A binder to this site on a VOC family protein from Nannocystis faced two kinds of chemistry side by side: mostly hydrophobic side chains on strands and helices, and a loop mixing serines, opposite charges and nonpolar residues. The binder was a nanobody, numbered here sequentially along its chain rather than by an antibody scheme. All structures and binding effects described are model predictions, not experimental findings.

Target sequence: MTRKFFVNLPVRDLPKSMAFFLALGFEFDPKFSSDRSACMKVSEGTFVMLLTESFFGGFTKRELCDTRTHEEALFSFTAASRSDVDAIVAKATAHGGVSAGPPEDHGFMYDHGFYDLDGHGWNVVWTDPSAT

Starting nanobody: EVQLVESGGGLVQPGGSLRLSCAASGRTFSLLIMGWFRQAPGKGRELVASIGELGTYTYYPDSVEGRFTISRDNAKRMVYLQMNSLRAEDTAVYYCAALDEAHPWSDYQYWGQGTQVTVSS

In silico complex, binder last:
């Protein structure tokens, strides 16, 4: 059995968050989506479950992180090129996200961050496939 | 610990309508995502409708969009599939299935025995 990895993220408005990530080019599996959750495929075997805040709260006794003032985590995914990295972040800011600052070019790696509608932090990364 | 029993299948002419019913027993019905799948001879099982636990989220593939309508009655523990404008390619065994939302990353866990729908003149 190949291990799968799921990240559960609370969102304030599930339909709006789905529209946000669709605009960034992500796909959702409608077979596993509901009134309280949406299954976003990041890659083969890797998923982000967007959950309403009330549904997310049912899985924990801890309070939800206040992402306006606290960095809960940073989630990274790869893109096909430097220009694709910047295009994804531009789409995020065009759809209500916030750029996390200017892109960073390390030669072998290029990254650009954004915060989504609920303040979750994302970093889009390209790595030079010729680098070892 | 969920049991699903379909009914309402049968023979219908092209352009006709059928309403399938699914009675659920066991676990709390209001926590389940419900779906209708179909399997035509020699083909894989395909999702044709799903409905969220509150009954407001629905999904249909393009092949049935506008012709099929899923609904649920949580008080009666029933799920329905209204099939209109039926075509020969809709001929299949139709299965009611349930997904426990506490395990939203698993495949549908509970399945009925199926009910045959045949669209033929």
């Amino acid at each position: 059995m190949t291990r799968k990895f799921f990240v559960n993220l609370p969102v304030r408005d599930l339909p709006k968050s789905m529209a946000f990530f669709l605009a960034l080019g992500f796909e959702f599996d409608p077979k596993f989506s509901s009134d309280r959750s949406a299954c976003m495929k990041v890659s083969e075997g890797t998923f982000v479950m967007l959950l309403t805040e009330s549904f997310f709260g049912g899985f924990t006794k801890r309070e939800l992180c206040d992402t306006r003032t606290h960095e809960e985590a940073l989630f990274s995914f790869t893109a096909a090129s430097r220009s694709d990295v910047d295009a994804i972040v531009a789409k995020a800011t065009a759809h209500g996200g916030v750029s996390a600052g200017p892109p960073e070019d390390h030669g072998f790696m290029y990254d650009h961050g954004f915060y989504d509608l609920d303040g979750h932090g994302w970093n889009v990364v390209w790595t030079d496939p010729s680098a070892t | 610990e969920v049991q699903l029993v379909e009914s309402g299948g049968g023979l219908v002419q092209p352009g006709g309508s059928l309403r399938l019913s699914c009675a659920a027993s066991g676990r709390t019905f209001s926590l389940l995502i419900m779906g209708w799948f179909r399997q035509a001879p020699g083909k894989g099982r395909e999702l044709v409708a799903s409905i969220g636990e509150l009954g407001t989220y629905t999904y249909y593939p393009d092949s049935v969009e506008g012709r099929f309508t899923i609904s649920r009655d949580n008080a009666k523990r029933m799920v329905y599939l209204q099939m209109n404008s039926l075509r020969a390619e809709d001929t299949a065994v139709y299965y009611c299935a349930a997904l426990d939302e506490a395990h939203p990353w698993s495949d549908y866990q509970y399945w009925g025995q199926g009910t045959q729908v045949t669209v033929s003149s």

The first mutant carried Tyr57Lys in the binder's CDR2. The starting design could not be placed reliably on the target, so the tyrosine had no known partners. The mutant was predicted to be a comparable binder. Its position was just as uncertain, leaving no contacts to interpret, and the starting design was kept.

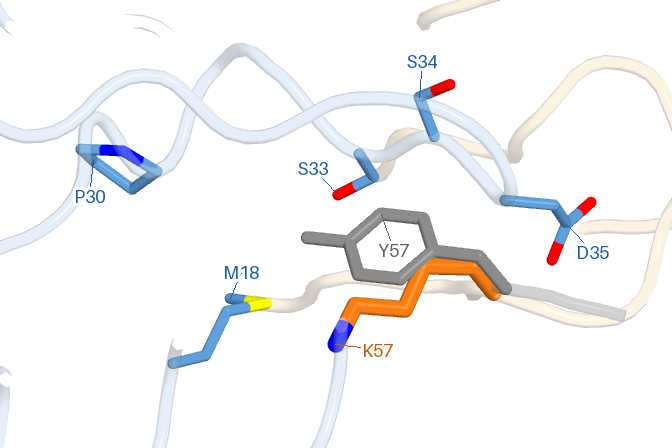
Tyr57Lys with target Met18, Pro30, Ser33, Ser34 and Asp35; in the close-ups, old side chains are gray, new ones orange and target residues blue. The close-ups each come from a single predicted structure, whose polar contacts are dashed; the description keeps to bonds found in a majority of the models.

Ala102Ser and Tyr108Trp changed two CDR3 residues that likewise had no assignable contacts. In the model this mutant outperformed the starting design, and it became the best design so far. The binder now settled into a defined position, with Trp108 lying against target Lys31 and hydrogen-bonding to its backbone, while Ser102 grazed target Phe59. The indole, which offers both a broad face and an NH donor, may have anchored the loop, though neither mutation was tested alone.

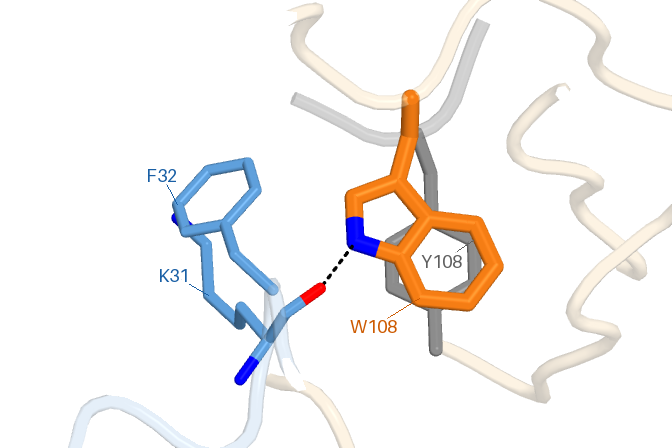
Tyr108Trp with target Lys31 and Phe32.

Thr56His and Tyr57Lys in CDR2 came with Glu101Gln in CDR3. Thr56 had brushed target Asp35, and Tyr57 had covered target Ser33 to Asp35, its backbone bonding to the aspartate. Glu101 had hydrogen-bonded to target Ser34, formed a salt bridge with Arg36 and touched Phe55. Here the mutations lowered predicted binding and were dropped. No reliable binding position remained. Losing the aromatic cover over the target loop was one possible cause among the three changes.

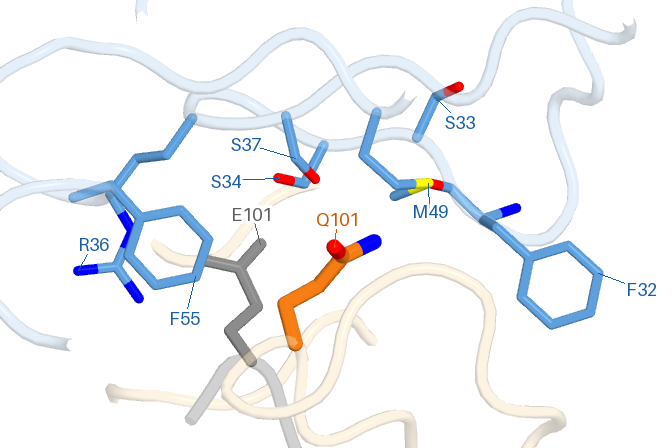
Glu101Gln, laid onto the earlier design's pose, with target residues including Ser34, Arg36 and Phe55.

Ile33Gln in CDR1 was combined with Pro104Arg and Trp105Tyr in CDR3. Ile33 had rested on target Ser34, Pro104 on target Leu51 and Phe59, and Trp105 on target Phe6. Computed binding was stronger than that of the best design so far, and all three were carried forward. Each new residue kept those contacts and added a hydrogen bond: Gln33 to the backbone of target Ser33, and Arg104 and Tyr105 to target Asn8. Arg104 also reached target Met49. Elsewhere, binder Glu53 gained hydrogen bonds to target Ser34 and the Asp35 backbone, and binder Asp107 traded contact with target Phe32 for a salt bridge to Lys31. Side chains with nonpolar bodies and polar tips probably suited a hydrophobic patch containing an asparagine.

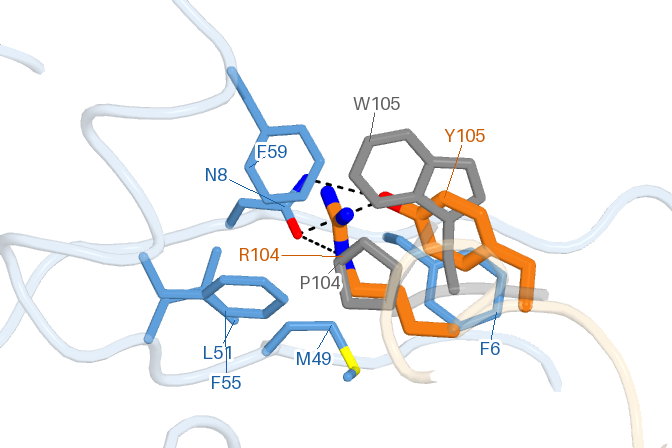
Pro104Arg and Trp105Tyr with target Phe6, Asn8, Met49, Leu51, Phe55 and Phe59.

Gly55Thr altered a CDR2 glycine whose backbone hydrogen-bonded to target Asp35. The model estimated that it diminished binding, so glycine stayed. Thr55 kept the backbone bond, but nearby Glu53 lost its bonds to target Ser34 and the Asp35 backbone. A branched side chain may have strained a turn that glycine adopted easily.

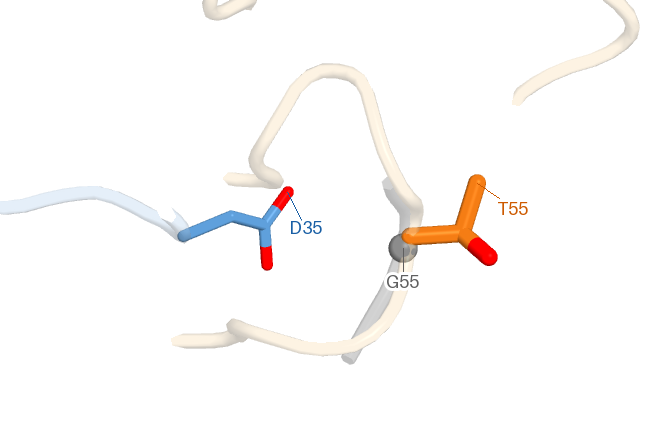
Gly55Thr with target Asp35.

Glu53Asp in CDR2 was paired with Tyr105Trp. Glu53 had bonded to target Ser34 and Asp35 and formed a salt bridge with Arg36, despite lying near the like charge of Asp35. Tyr105 had touched target Phe6 and bonded to Asn8. Introducing the pair brought a steep decline in predicted binding, and it was discarded. The binder could no longer be placed with confidence. Tryptophan had been accommodated at 105 in an earlier design, which cast some suspicion on the shorter reach of aspartate, although losing the tyrosine hydroxyl may also have mattered.

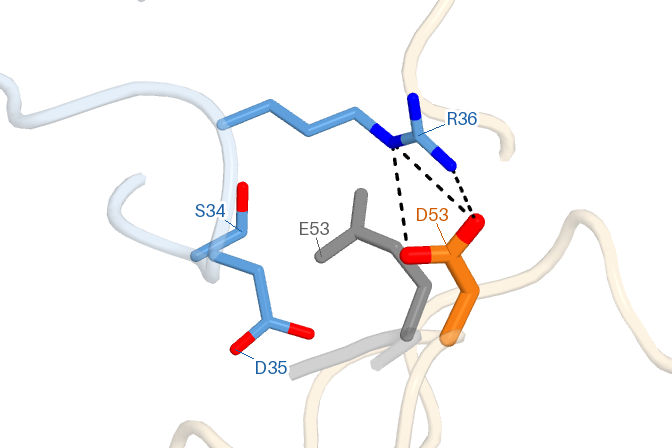
Glu53Asp with target Ser34, Asp35 and Arg36.

Ser106Asn changed a CDR3 residue that only skimmed target Phe32. The mutant was predicted to be comparable to the best design so far, which was retained. Asparagine made the same marginal contact, suggesting that this position contributed little.

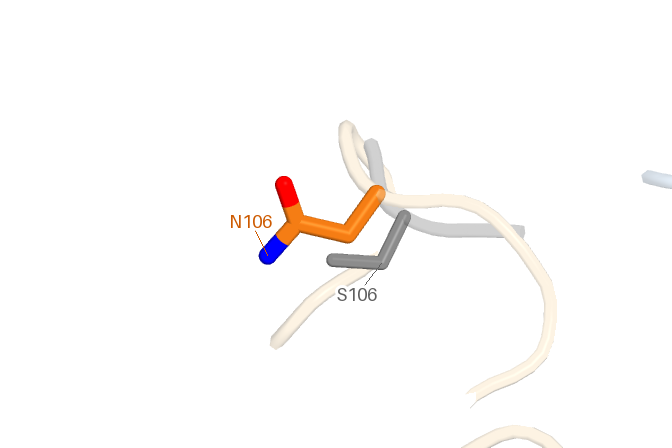
Ser106Asn, with no target residue close enough to be drawn.

Tyr105Ala removed the ring that lay against target Phe6 and the hydroxyl that reached target Asn8. In the model this binder underperformed the best design so far, and tyrosine was kept. Alanine still touched Phe6, but the Asn8 bond disappeared, as did the salt bridge from binder Asp107 to target Lys31. A methyl group was probably too little to replace both the ring's surface and its polar tip.

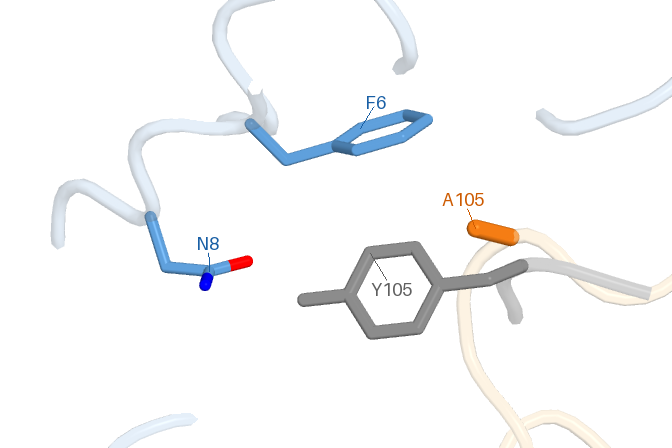
Tyr105Ala with target Phe6 and Asn8.

Leu99Arg and His103Asp both lay in CDR3, where Leu99 had leaned on target Phe32 and His103 had no lasting target contact. Here the mutations raised predicted binding, and both were adopted. Arg99 still met Phe32, and Asp103 also lacked a steady partner. Binder Arg104 gained packing against target Asn8 and Phe55, and Asp107 against target Phe32. Meanwhile Glu53 lost its bonds to target Ser34 and the Asp35 backbone, and Glu101 left target Phe55. The benefit may have come indirectly from a reseated CDR3, since neither mutation found a new partner.

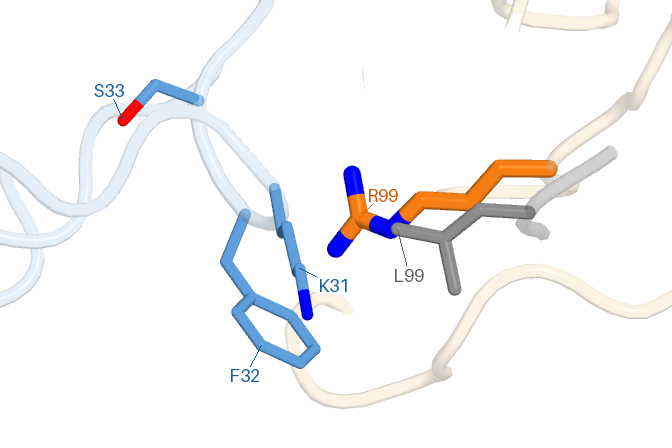
Leu99Arg with target Lys31, Phe32 and Ser33.

Gly52His in CDR2 came with Tyr105Leu. Gly52 had sat just within reach of target Ser34 and Asp35, while Tyr105 engaged target Phe6 and Asn8. Computed binding was far weaker than that of the best design so far, and neither was kept. The model found no dependable arrangement of the complex. Histidine may have crowded the target loop, and leucine had no way to hydrogen-bond to Asn8 through its side chain.

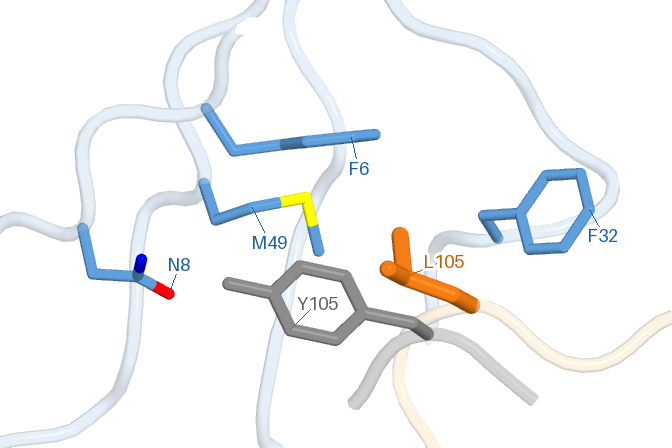
Tyr105Leu, laid onto the earlier design's pose, with target Phe6, Asn8, Phe32 and Met49.

Gly52Lys, Glu101Tyr and Tyr105His revisited the same two positions and added a third. Glu101 at this stage hydrogen-bonded to target Ser34 and Ser37 and lay against Arg36 in a salt bridge. The model estimated that the combination greatly diminished binding, and it was set aside. Again the binder had no settled position. Added bulk at 52 or 101, or a shorter ring at 105, could each have been responsible.

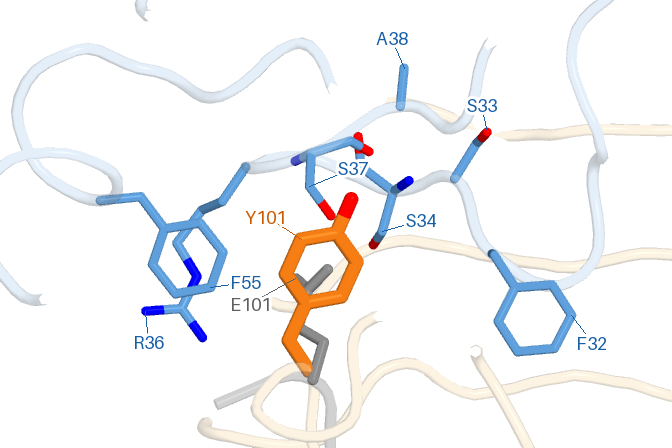
Glu101Tyr, laid onto the earlier design's pose, with target residues including Ser34, Arg36, Ser37 and Phe55.

Tyr59His replaced a CDR2 ring that rested on target Pro30. Introducing it produced no clear shift in predicted binding, and tyrosine remained. Histidine kept the proline contact, and binder Glu53 regained its bond to target Ser34. Either flat ring seemed adequate against the proline.

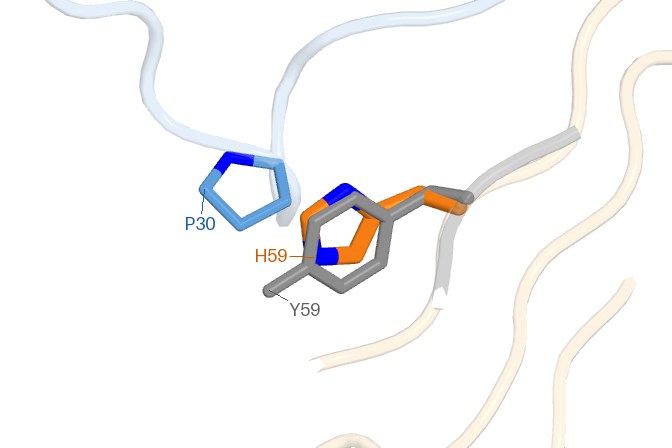
Tyr59His with target Pro30.

Glu101Ala removed the carboxylate that engaged target Ser34, Arg36 and Ser37. The mutant was predicted to be a stronger binder and became the best design so far. Ala101 hydrogen-bonded to target Arg36 through its backbone, while binder Glu53 recovered its bond to target Ser34. The two glutamates may have been competing for the same partners, and alanine would also have spared the cost of stripping water from a charge. This made lost charge alone an unlikely explanation for the earlier mutants containing Gln101 or Tyr101.

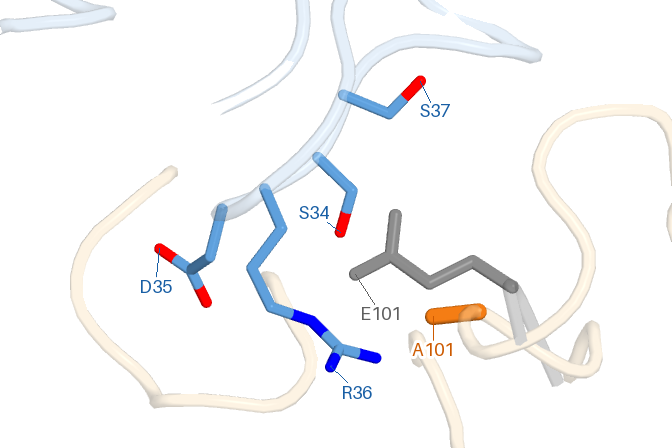
Glu101Ala with target Ser34, Asp35, Arg36 and Ser37.

Leu54Asn and Tyr59Val both changed CDR2. Leu54 had lain across target Asp35 and Arg36, with a backbone bond to Asp35, and Tyr59 had covered target Pro30. In the model this binder fell far short of the best design so far and was not retained. Asn54 kept the Asp35 contacts but lost Arg36, and Val59 still touched Pro30. Binder Tyr57 and Trp108 gained contacts with target Met18 and Lys31, respectively. Poorer nonpolar cover of the arginine or proline may have contributed, but the contacts did not explain so large a drop.

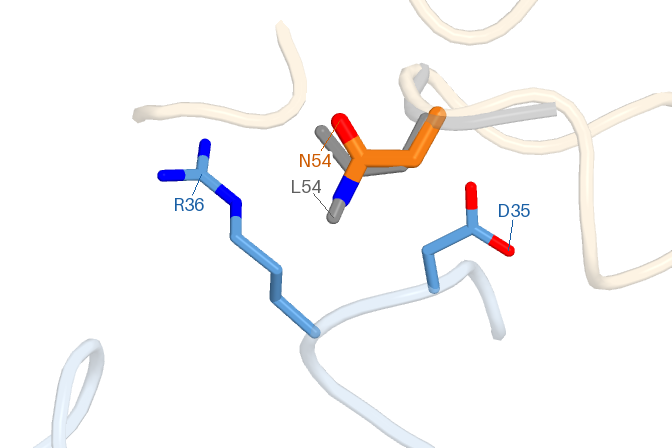
Leu54Asn with target Asp35 and Arg36.

Ser102Met lengthened a CDR3 side chain that lightly touched target Arg36, Phe55 and Phe59. Here the mutation kept predicted binding about steady, so serine stayed. Met102 lay against target Arg36, as binder Glu53 now did too. The position apparently had room for a flexible chain but gained little from it.

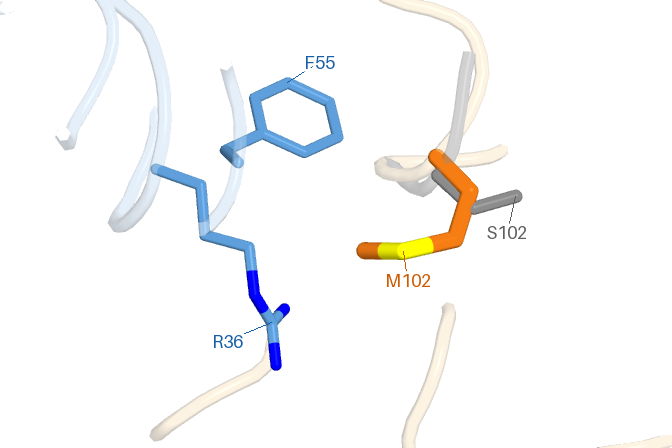
Ser102Met with target Arg36 and Phe55.

Gly52Ala was paired with Trp108Tyr. Gly52 had bordered target Ser34 and Asp35, and Trp108 had hydrogen-bonded to the backbone of target Lys31. Computed binding was far weaker than that of the best design so far, and both were dropped. Ala52 pressed against Ser34 and Asp35, while binder Glu53 lost its Ser34 bond and its backbone bond to Asp35. Tyr108 touched Lys31 without the hydrogen bond. Framework Leu47 also lost contact with that lysine, although binder Asp107 formed a salt bridge to it. Even a methyl at 52 may have displaced CDR2, but its effect could not be separated from the loss of the indole.

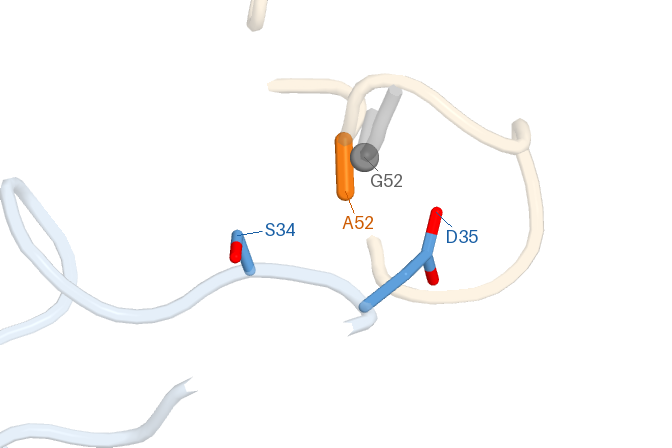
Gly52Ala with target Ser34 and Asp35.

Asp107Lys reversed the charge of a CDR3 residue lying against target Phe32. The model estimated that binding was essentially unchanged, and aspartate was kept. Lysine made the same contact, suggesting that charge mattered little here and that the intermittent salt bridge to target Lys31 was dispensable.

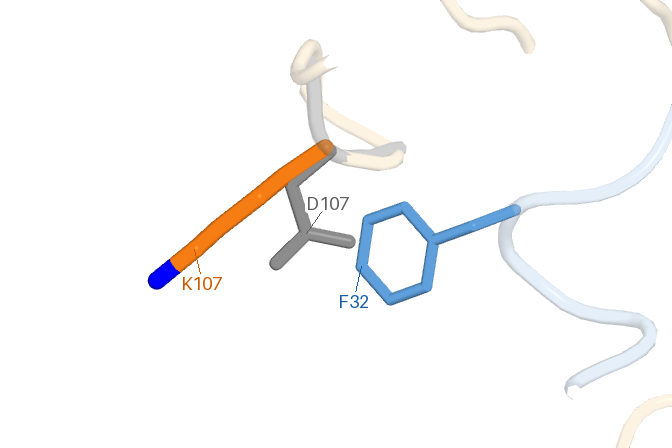
Asp107Lys with target Phe32.

The best design overall carried Ile33Gln, Leu99Arg, Glu101Ala, Ala102Ser, His103Asp, Pro104Arg, Trp105Tyr and Tyr108Trp. It was predicted to bind far better than the start, with a confidently modelled interface.

Final nanobody: EVQLVESGGGLVQPGGSLRLSCAASGRTFSLLQMGWFRQAPGKGRELVASIGELGTYTYYPDSVEGRFTISRDNAKRMVYLQMNSLRAEDTAVYYCAARDASDRYSDWQYWGQGTQVTVSS

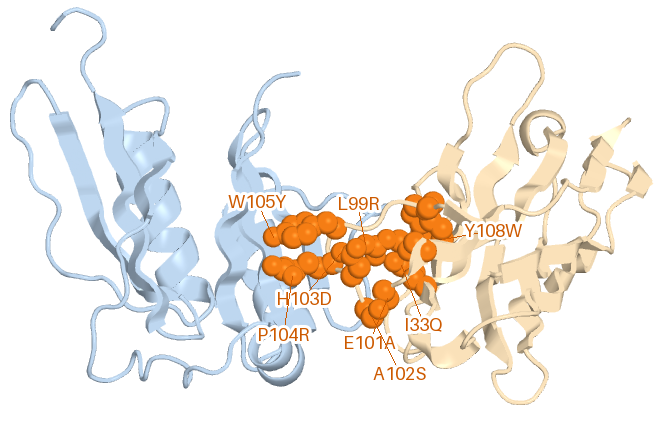
The whole final complex, with the target pale blue, the binder pale orange and side chains that differ from the start as orange spheres.

Against the target loop, the predictions favored a close-fitting CDR2, with the backbone of binder residues 53 to 57 hydrogen-bonding to target Asp35. The preferred design had glycines at 52 and 55, Glu53 reaching target Ser34 and Arg36, and Leu54 and Tyr57 providing nonpolar cover. A ring at binder 59 met target Pro30, while Gln33 and Trp108 bonded to the target backbone at Ser33 and Lys31. On the hydrophobic patch, the predictions favored large side chains with polar tips: Arg104 across target Leu51, Phe55 and Phe59, and Tyr105 on target Phe6, both bonding to Asn8. Arg99 lay on target Phe32, and binder positions 102, 106 and 107 tolerated the substitutions tried singly.

The clearest predicted liabilities, each tested alone, were threonine at binder 55, alanine at 105, and glutamate rather than alanine at 101, despite its salt bridge. The predictions also argued against any side chain at 52, a shorter acid at 53, a polar residue at 54, loss of the rings at 57 and 59, and tyrosine at 108, though those warnings rested on mutants with more than one change.